# Worked Variants of a Minibinder Against RuvC

Target, the crossover junction endodeoxyribonuclease RuvC from Parcubacteria group: MRFIGIDPGTTRIGYGVVDYEKDLSLVKYGVLEISASSDIDRLNELGTRFLDLLKSVSPDVAGVEVLYFAKNQKTALSVSQARGVILYLLSKTGIPIYEYGPNHVKQALTSYGASDKKAVALMVKKLLKIDILSGHDDASDALAIAITTAYSHGRFDFYRSG

Binder, starting design: DEEEEERELAEKFIELEESFPENHADLFANDDDDRSNEELIEIFEAEYELYKKMLDKVEETLEHKGFSDFLEELAFELREMLSAIEEVIEELRQ

Here is the predicted structure of the unmutated complex.
């Protein structure tokens, strides 16, 4: 199965894609950097580029980070708007969507769930068995979300079906 | 009953994962971005102990129950997590 993890931000959206059958393997990762200057144009650019990403990777399951309300209300609102576009486009695909807090449930029990970027990157590299993880911290966080989604998907289905 | 035992185990593991930060609040007292390698090692060691207890329980259940696709997959995931944690701790000690 193919899992996409998404770490939404205002102008930078981290994404990570992994395959999980018997083993976990890296497919793709990166950051969508949104350059448009107005709020509406940024959301339009995000929507266009995220839709293209979904078409190119064709994920079976998605994981999305839940927004924590921080001290800056303006930043929280902007991230909520970007997250809304992402969730809308994901919902149109009909795939399962899981939402994760940065320090909640599946993320809090590993350094993946800690906000320490070094620890997240170290765990992601070891779990994917790769020596180098280039790019931004947002891509590492998105890959961590994808890995958590891959490991948790089978447990949630068993857990819910009973 | 066997399926119910597996469900109860999965629910208990989720509960343990959710309570980990609160159960180790002293390890999370410092700001995340300021943690030293030694502080990170302590957190990883506590996570190792948690996942090791989970793996021990899964393996014990498998000995009692025999074959289970669910428990075998869970044991594999826990072994991969434990191995990754050990490698991270080793790297942080460099």
């Amino acid at each position: 199965m193919r899992f996409i993890g998404i770490d939404p931000g205002t102008t930078r959206i981290g994404y990570g894609v992994v395959d999980y059958e018997k083993d976990l393997s890296l497919v793709k990762y990166g950051v969508l950097e949104i350059s448009a200057s107005s709020d509406i144009d940024r959301l339009n650019e995000l929507g266009t580029r995220f839709l293209d990403l979904l078409k190119s990777v064709s994920p079976d399951v998605a994981g999305v980070e839940v927004l924590y309300f921080a001290k800056n209300q303006k930043t929280a609102l902007s991230v909520s708007q970007a997250r809304g576009v992402i969730l809308y486009l994901l919902s149109k695909t009909g795939i399962p969507i899981y939402e994760y807090g940065p320090n909640h449930v599946k993320q809090a029990l590993t350094s993946y769930g800690a906000s320490d970027k070094k620890a997240v990157a170290l765990m992601v590299k070891k779990l994917l068995k790769i020596d180098i993880l280039s790019g931004h911290d947002d891509a590492s966080d998105a890959l961590a979300i994808a890995i958590t989604t891959a490991y948790s998907h089978g447990r949630f289905d068993f857990y819910r079906s009973g | 009953d066997e399926e119910e035992e597996e469900r109860e185990l999965a629910e208990k593991f989720i509960e343990l994962e959710e309570s980990f930060p609160e159960n180790h609040a002293d390890l999370f007292a410092n700001d995340d971005d300021d943690r030293s390698n030694e502080e990170l090692i302590e957190i990883f060691e506590a996570e190792y102990e948690l996942y090791k207890k989970m793996l021990d329980k899964v393996e014990e259940t498998l000995e009692h129950k025999g074959f289970s696709d669910f428990l075998e997959e869970l044991a594999f995931e826990l072994r991969e997590m434990l191995s990754a944690i050990e490698e991270v701790i080793e790297e942080l000690r460099q």

Nothing here was measured: the structures and the binding outcomes alike are computational predictions.

## Helix 3 against Y151 and L127

The first variant carries E17->Q and E77->Y. In the starting design, the binder's E17, on helix 1, barely reaches the target's V105. Its E77, on helix 3, hydrogen-bonds to the target's Y20 and rests against Y151. After these edits, does predicted binding go down?

No, it is predicted to go up, and both edits are carried forward. Q17 now hydrogen-bonds to the backbone of the target's Q107, and Y77 does the same with A108 while keeping Y151. The likely reason at 77 is that an aromatic ring suits Y151 better than a charged chain. The binder also shifts its pose, so the credit cannot be divided.

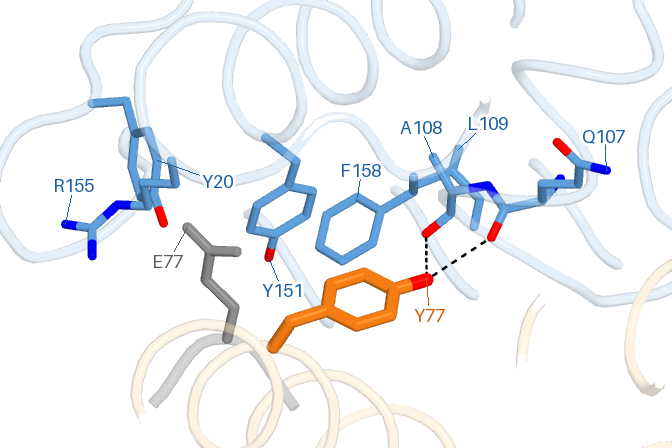
Close-up of E77->Y with the target's Y20, A108 and Y151; the old side chain is gray, the new one orange and the target's residues blue. These views use one predicted model apiece and draw its polar contacts as dashes; some don't hold up in repeat predictions, and the text doesn't count them.

The next variant makes three edits to this incumbent: F28->R, M81->F and E87->Q. The binder's F28, at the end of helix 1, packs on the target's Y112. On helix 3, M81 sits among L109, M123 and L127, and E87 lies along K126. Does the variant weaken or strengthen the predicted association?

It weakens it, by a wide margin, so the incumbent stays. F81 keeps its three neighbors and adds Y151, and Q87 keeps K126. R28, however, loses Y112 and only grazes the target's Y68. Trading an aromatic ring for a charged chain probably costs the greasy contact with Y112, though the other two edits may share the blame.

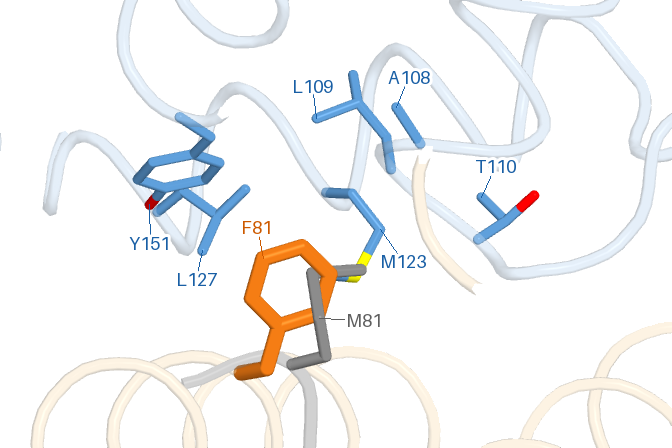
Close-up of M81->F with the target's L109, M123, L127 and Y151.

## The end of helix 3, beside L122 and the lysines

Now take F76->N with V88->A, both on helix 3. The binder's F76 barely touches the target's Y20 and K22, while V88 packs on L122, M123 and K126. Would you expect the pair to help the binder engage its target?

Yes, the prediction is that it should help, and both edits join the incumbent. Yet N76 has no steady target contact, and A88 only brushes L122 and K126. Nearby, the binder's E91 gains contact with L122. The direct contacts shrink, so they do not explain the gain. Perhaps a polar side chain simply suits position 76, where the phenylalanine had little to pack against.

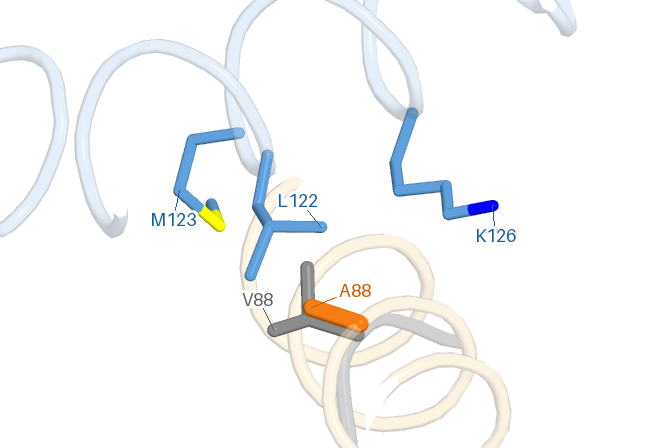
Close-up of V88->A with the target's L122, M123 and K126.

Consider F70->Y and E91->R. The binder's F70, near the start of helix 3, packs on the target's F156. E91, near the other end, touches L122 and K126 and forms salt bridges with K125 and K126. Does the variant raise, lower or preserve predicted binding?

It lowers it sharply, and the incumbent stands. The model does not settle on a reliable pose, so no new contacts can be read. The plainest suspicion is charge: an arginine at 91 would face lysines and repel them. F70->Y came along too, so its share is unknown.

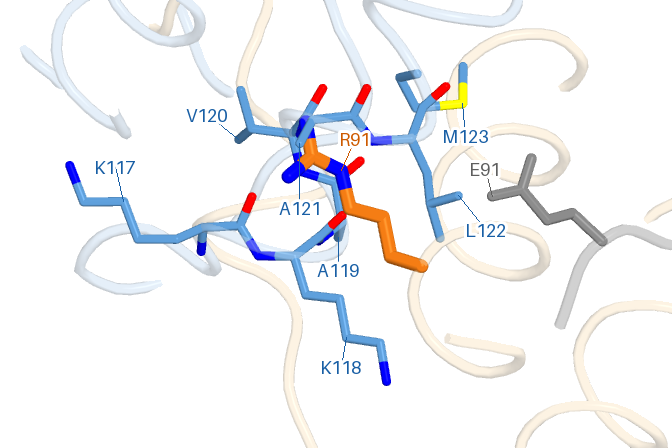
Close-up of E91->R, laid onto the earlier design's pose, with the target's K117, K118, L122 and M123.

## The binder's loop at S115 and D116

If D32->R, Y51->I and E87->W were adopted together, would they be worth keeping for binding? The binder's D32, in the loop between helices 1 and 2, hydrogen-bonds to the backbone of the target's S115 and packs on D116. Y51, on helix 2, barely meets Q107 and T110. E87 lies on K126.

No, predicted binding falls far, and none of the three is kept. Again the pose is too uncertain to interpret. An arginine might have been expected to welcome the acidic D116, so the loss may reflect the hydrogen bond to S115 that D32 provided. The variant does not isolate that edit.

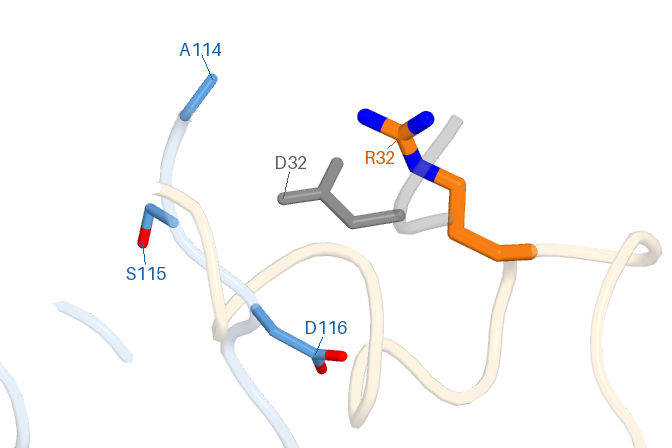
Close-up of D32->R, laid onto the earlier design's pose, with the target's A114, S115 and D116.

The same loop position changes again in D32->K, paired with E91->W. The incumbent's D32 still holds the S115 backbone and D116, and its E91 still touches L122 and K126 while bridging K125 and K126. Is this variant a stronger binder?

No, it is predicted to be weaker, and the incumbent is unchanged. K32 barely touches D116 and loses S115. W91 still packs on L122 and K126, but its salt bridges are gone. A neutral ring probably cannot replace a negative charge beside two lysines. New contacts from the binder's I14, Q17 and E73 do not make up the difference.

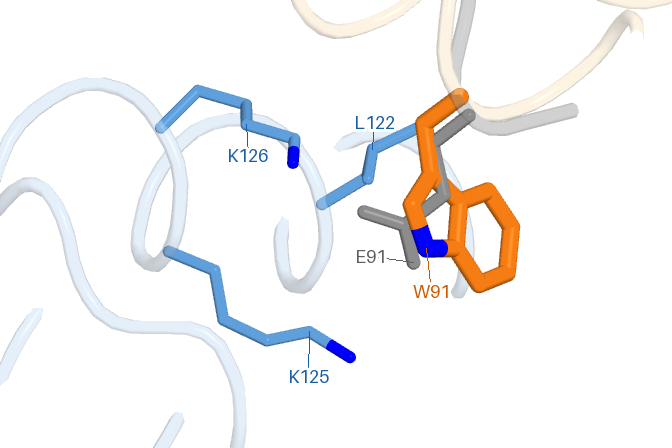
Close-up of E91->W with the target's L122, K125 and K126.

Next come F70->V and E91->M. The binder's F70 packs on the target's F156, and E91 has the same lysine and L122 contacts as before. After these edits, does predicted binding go down?

Yes, it goes down, and neither edit is kept. V70 holds on to F156, and the binder's E11 picks up Y159. M91 keeps L122 but loses K126 and both salt bridges. The missing charge at 91 is a reasonable explanation, although the smaller side chain at 70 could also contribute.

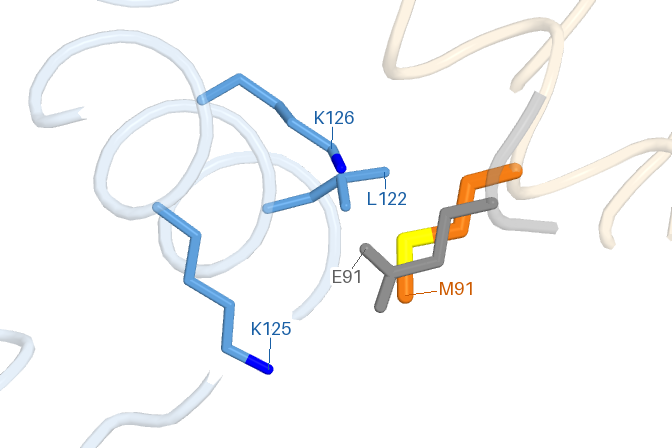
Close-up of E91->M with the target's L122, K125 and K126.

## The R155 corner, and the loop again

This variant combines F13->M, D69->E and E73->R. The binder's F13, on helix 1, barely touches the target's Y159. D69 and E73, both on helix 3, each pack on R155 and form a salt bridge with it. Does the variant weaken or strengthen the predicted association?

It does neither, so the incumbent is retained. M13 and E69 have no steady target contact, and R73 only brushes several residues, among them Y20, H153 and R155. Two salt bridges vanish with no predicted penalty, which suggests that they contribute little here, unless another of the edits compensates.

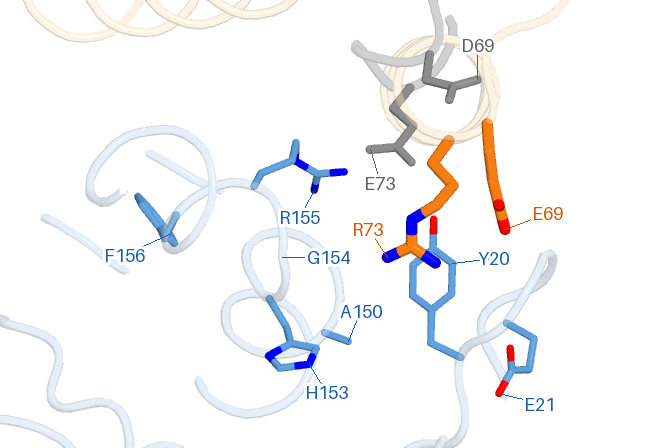
Close-up of E73->R and D69->E with the target's Y20, E21, H153 and R155.

Would you expect D32->L and A88->E to help this binder engage the target? The incumbent's D32 hydrogen-bonds to the S115 backbone and packs on D116, while its A88 lightly touches the target's L122 and K126.

No, the pair is predicted to hinder engagement severely, and it is dropped. There is no dependable pose to examine. Leucine cannot form the side-chain hydrogen bond that D32 made, which may be part of the loss; the effect of E88 cannot be separated from it.

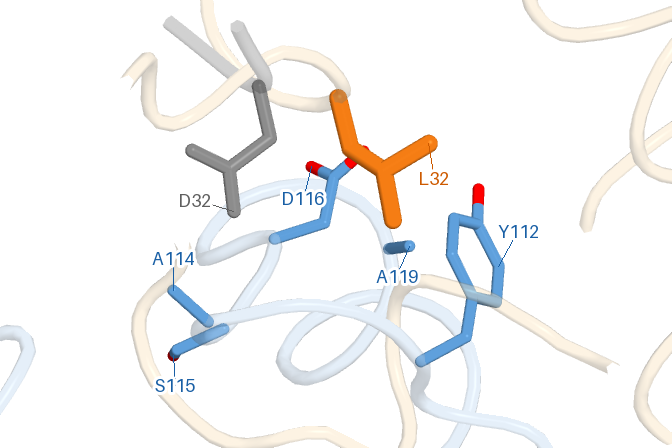
Close-up of D32->L, laid onto the earlier design's pose, with the target's Y112, S115 and D116.

Consider D32->L once more, this time with Y77->K and E87->G. The binder's Y77 hydrogen-bonds to the backbone of the target's Q107 and A108 and packs on Y151, F156 and F158. D32 is placed as before, and E87 lies on K126. Does the variant raise, lower or preserve predicted binding?

It lowers it, and the incumbent remains. L32 barely touches D116, and G87 barely touches K126. K77 keeps Y151, now with a hydrogen bond to its backbone, but loses F156 and F158. Lysine has no aromatic ring to offer those phenylalanines, a likely cost, though three edits changed at once.

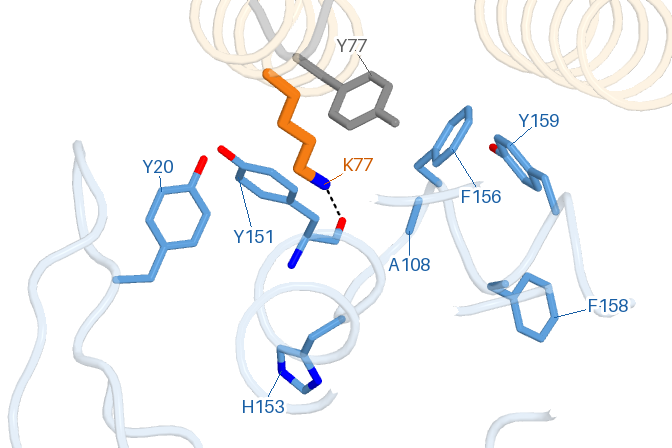
Close-up of Y77->K with the target's A108, Y151, F156 and F158.

## Helix 1, helix 2 and the aromatic patch

If E18->L and E91->Y were adopted, would they be worth keeping? The binder's E18, on helix 1, barely touches the target's Q107. E91 packs on L122 and K126 and bridges K125 and K126.

No, predicted binding declines by a large amount, and both are discarded. L18 packs on the target's A108, Y151 and F156, but the whole binder sits differently and Y91 has no steady contact. A greasy leucine may favor another way of docking on this aromatic patch, at the expense of the original one.

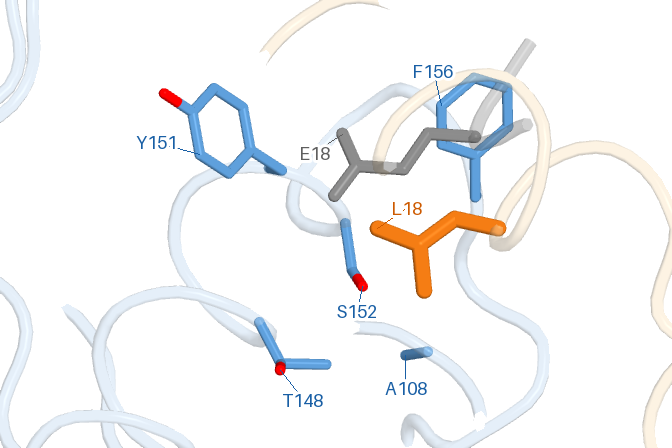
Close-up of E18->L, with the old binder laid onto the new pose, showing the target's A108, Y151 and F156.

Three subtle edits follow: E47->D, E73->D and M81->L. The binder's E47, on helix 2, packs on the target's Y112. E73 packs on R155 and forms a salt bridge with it, and M81 touches L109, M123 and L127. Is the variant a stronger binder?

No, a weaker one by prediction, so the incumbent holds. D47 exchanges Y112 for hydrogen bonds to S111, and D73 keeps R155. L81 retains L109 and L127 but loses M123. Leucine is shorter than methionine and may not fill the same space, though no single edit can be blamed.

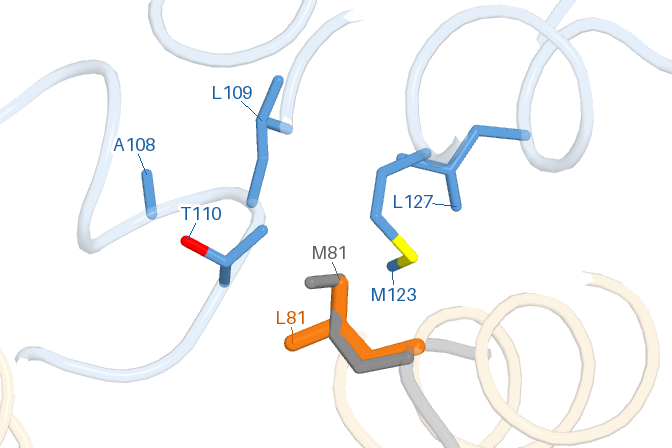
Close-up of M81->L with the target's L109, M123 and L127.

Now try E45->K, Y51->H and E73->R. The binder's E45, on helix 2, has no steady target contact, and Y51 barely touches Q107 and T110. E73 has its salt bridge with R155. After these edits, does predicted binding go down?

No, it goes up instead, and all three are carried forward. K45 still has no steady contact, H51 barely meets the target's S111, and R73 only brushes A150 and H153. The binder's D69 also leaves R155. These contacts do not explain the improvement, and the edits cannot be ranked against one another.

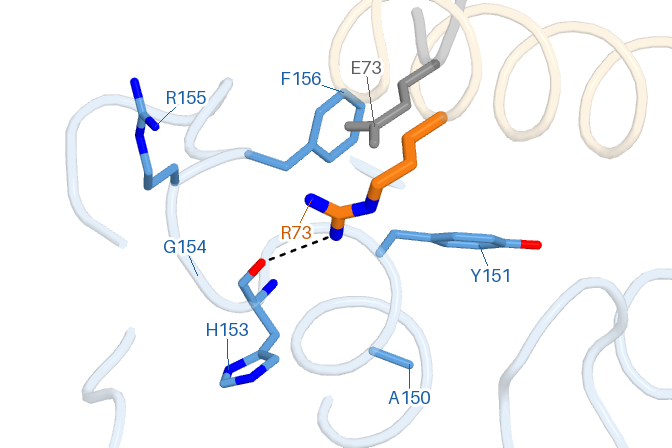
Close-up of E73->R with the target's A150, H153 and R155.

The new incumbent is tested with F28->L, K57->V and F70->Y. The binder's F28 packs on the target's Y112, K57 on helix 2 has no steady contact, and F70 packs on R155. Does this weaken or strengthen the predicted association?

It weakens it greatly, and nothing is kept. At the edited positions little seems wrong: L28 keeps Y112, V57 remains without contact, and Y70 touches both R155 and F156. The visible losses lie elsewhere, where the binder's F20 leaves S111 and I43 leaves Y112. Less greasy contact there may matter, but the cause remains uncertain.

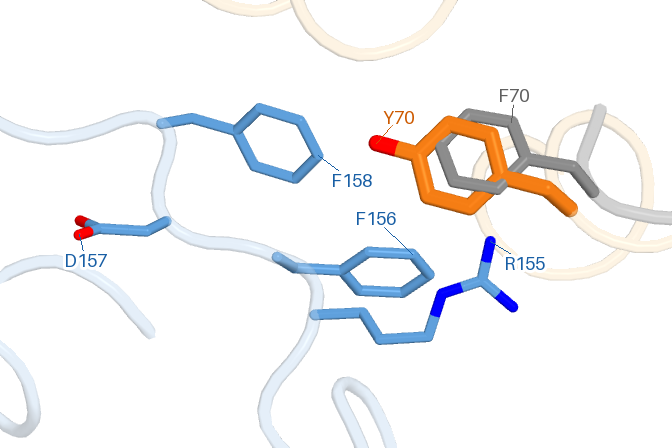
Close-up of F70->Y with the target's R155, F156 and F158.

## Helix 1 at F158, and the loop at A114

Would you expect A10->R, P21->Q and F28->L to help the binder engage the target? All three lie on helix 1. A10 packs on the target's F158, while P21 and F28 both pack on Y112.

Yes, the variant is predicted to help, and all three edits enter the incumbent. R10 hydrogen-bonds to the backbone of F158 and packs on F158 and Y159. Q21 barely touches S111, and L28 keeps Y112. The longer, polar arginine probably reaches more of the target than alanine could, though the edits came together.

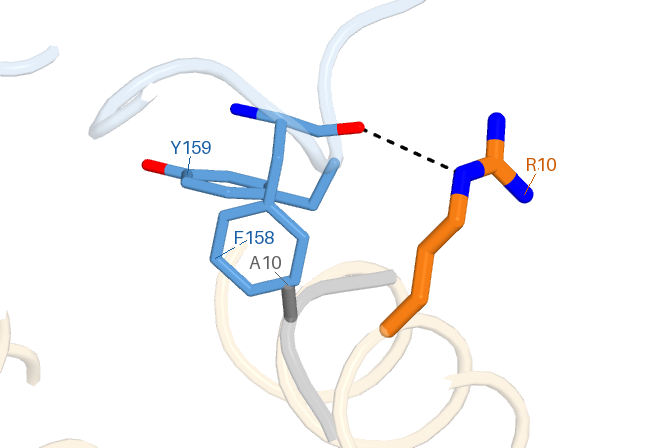
Close-up of A10->R, with the old binder laid onto the new pose, showing the target's F158 and Y159.

Consider D31->E with A88->V. The binder's D31, in the loop, packs on the target's A114. A88, on helix 3, only brushes L122, M123 and K126. Does the variant raise, lower or preserve predicted binding?

It lowers it substantially, and the incumbent stays. V88 packs on all three of its neighbors, yet the binder's R10, F13 and I14 all lose Y159. E31 leaves A114 and now barely touches S115 and D116. Its longer acidic chain may bring like charge toward D116, but the pair of edits leaves this unresolved.

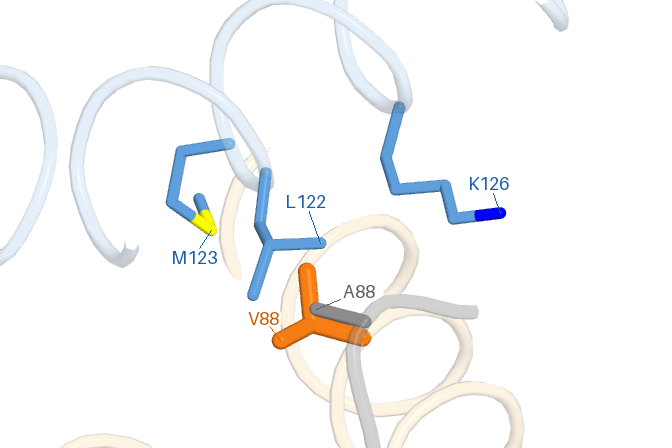
Close-up of A88->V with the target's L122, M123 and K126.

## What this target wants from a binder

The overall best is the incumbent left standing, predicted to bind far better than the starting design: DEEEEERELREKFIELQESFQENHADLLANDDDDRSNEELIEIFKAEYELHKKMLDKVEETLEHKGFSDFLERLANYLREMLSAIEEAIEELRQ

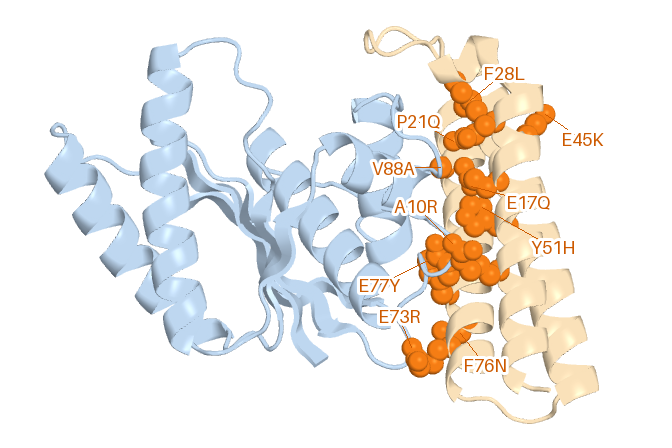
The whole final complex, with the target pale blue, the binder pale orange and the side chains that differ from the start shown as orange spheres.

The predictions favor a greasy helix 1 face against the target's F158, Y159 and Y112, with L9, F13, I14, F20 and L28 in place. An arginine at 10 appears in an improved variant. Position 28 seems to accept leucine, while arginine there accompanied a large loss.

In the loop, they favor keeping D32: arginine, lysine and leucine all appeared only in weaker variants, always beside other edits. D31 is best left alone on similar, thinner evidence.

On helix 3, an aromatic residue at 77 suits Y151 and F156. F70 and M81 are safest unchanged, since every variant altering either one fell. Position 88 seems to prefer a small side chain, even though valine touches more of the target. Position 73 tolerates arginine, so a salt bridge to R155 looks dispensable.

Near K125 and K126, keep the negative charge of E91. Arginine, tryptophan, methionine and tyrosine there all came with predicted losses, though never alone. E87 also looks worth keeping, with the same caution. Above all, avoid positive charge facing these lysines, and do not assume that more contact means better predicted binding.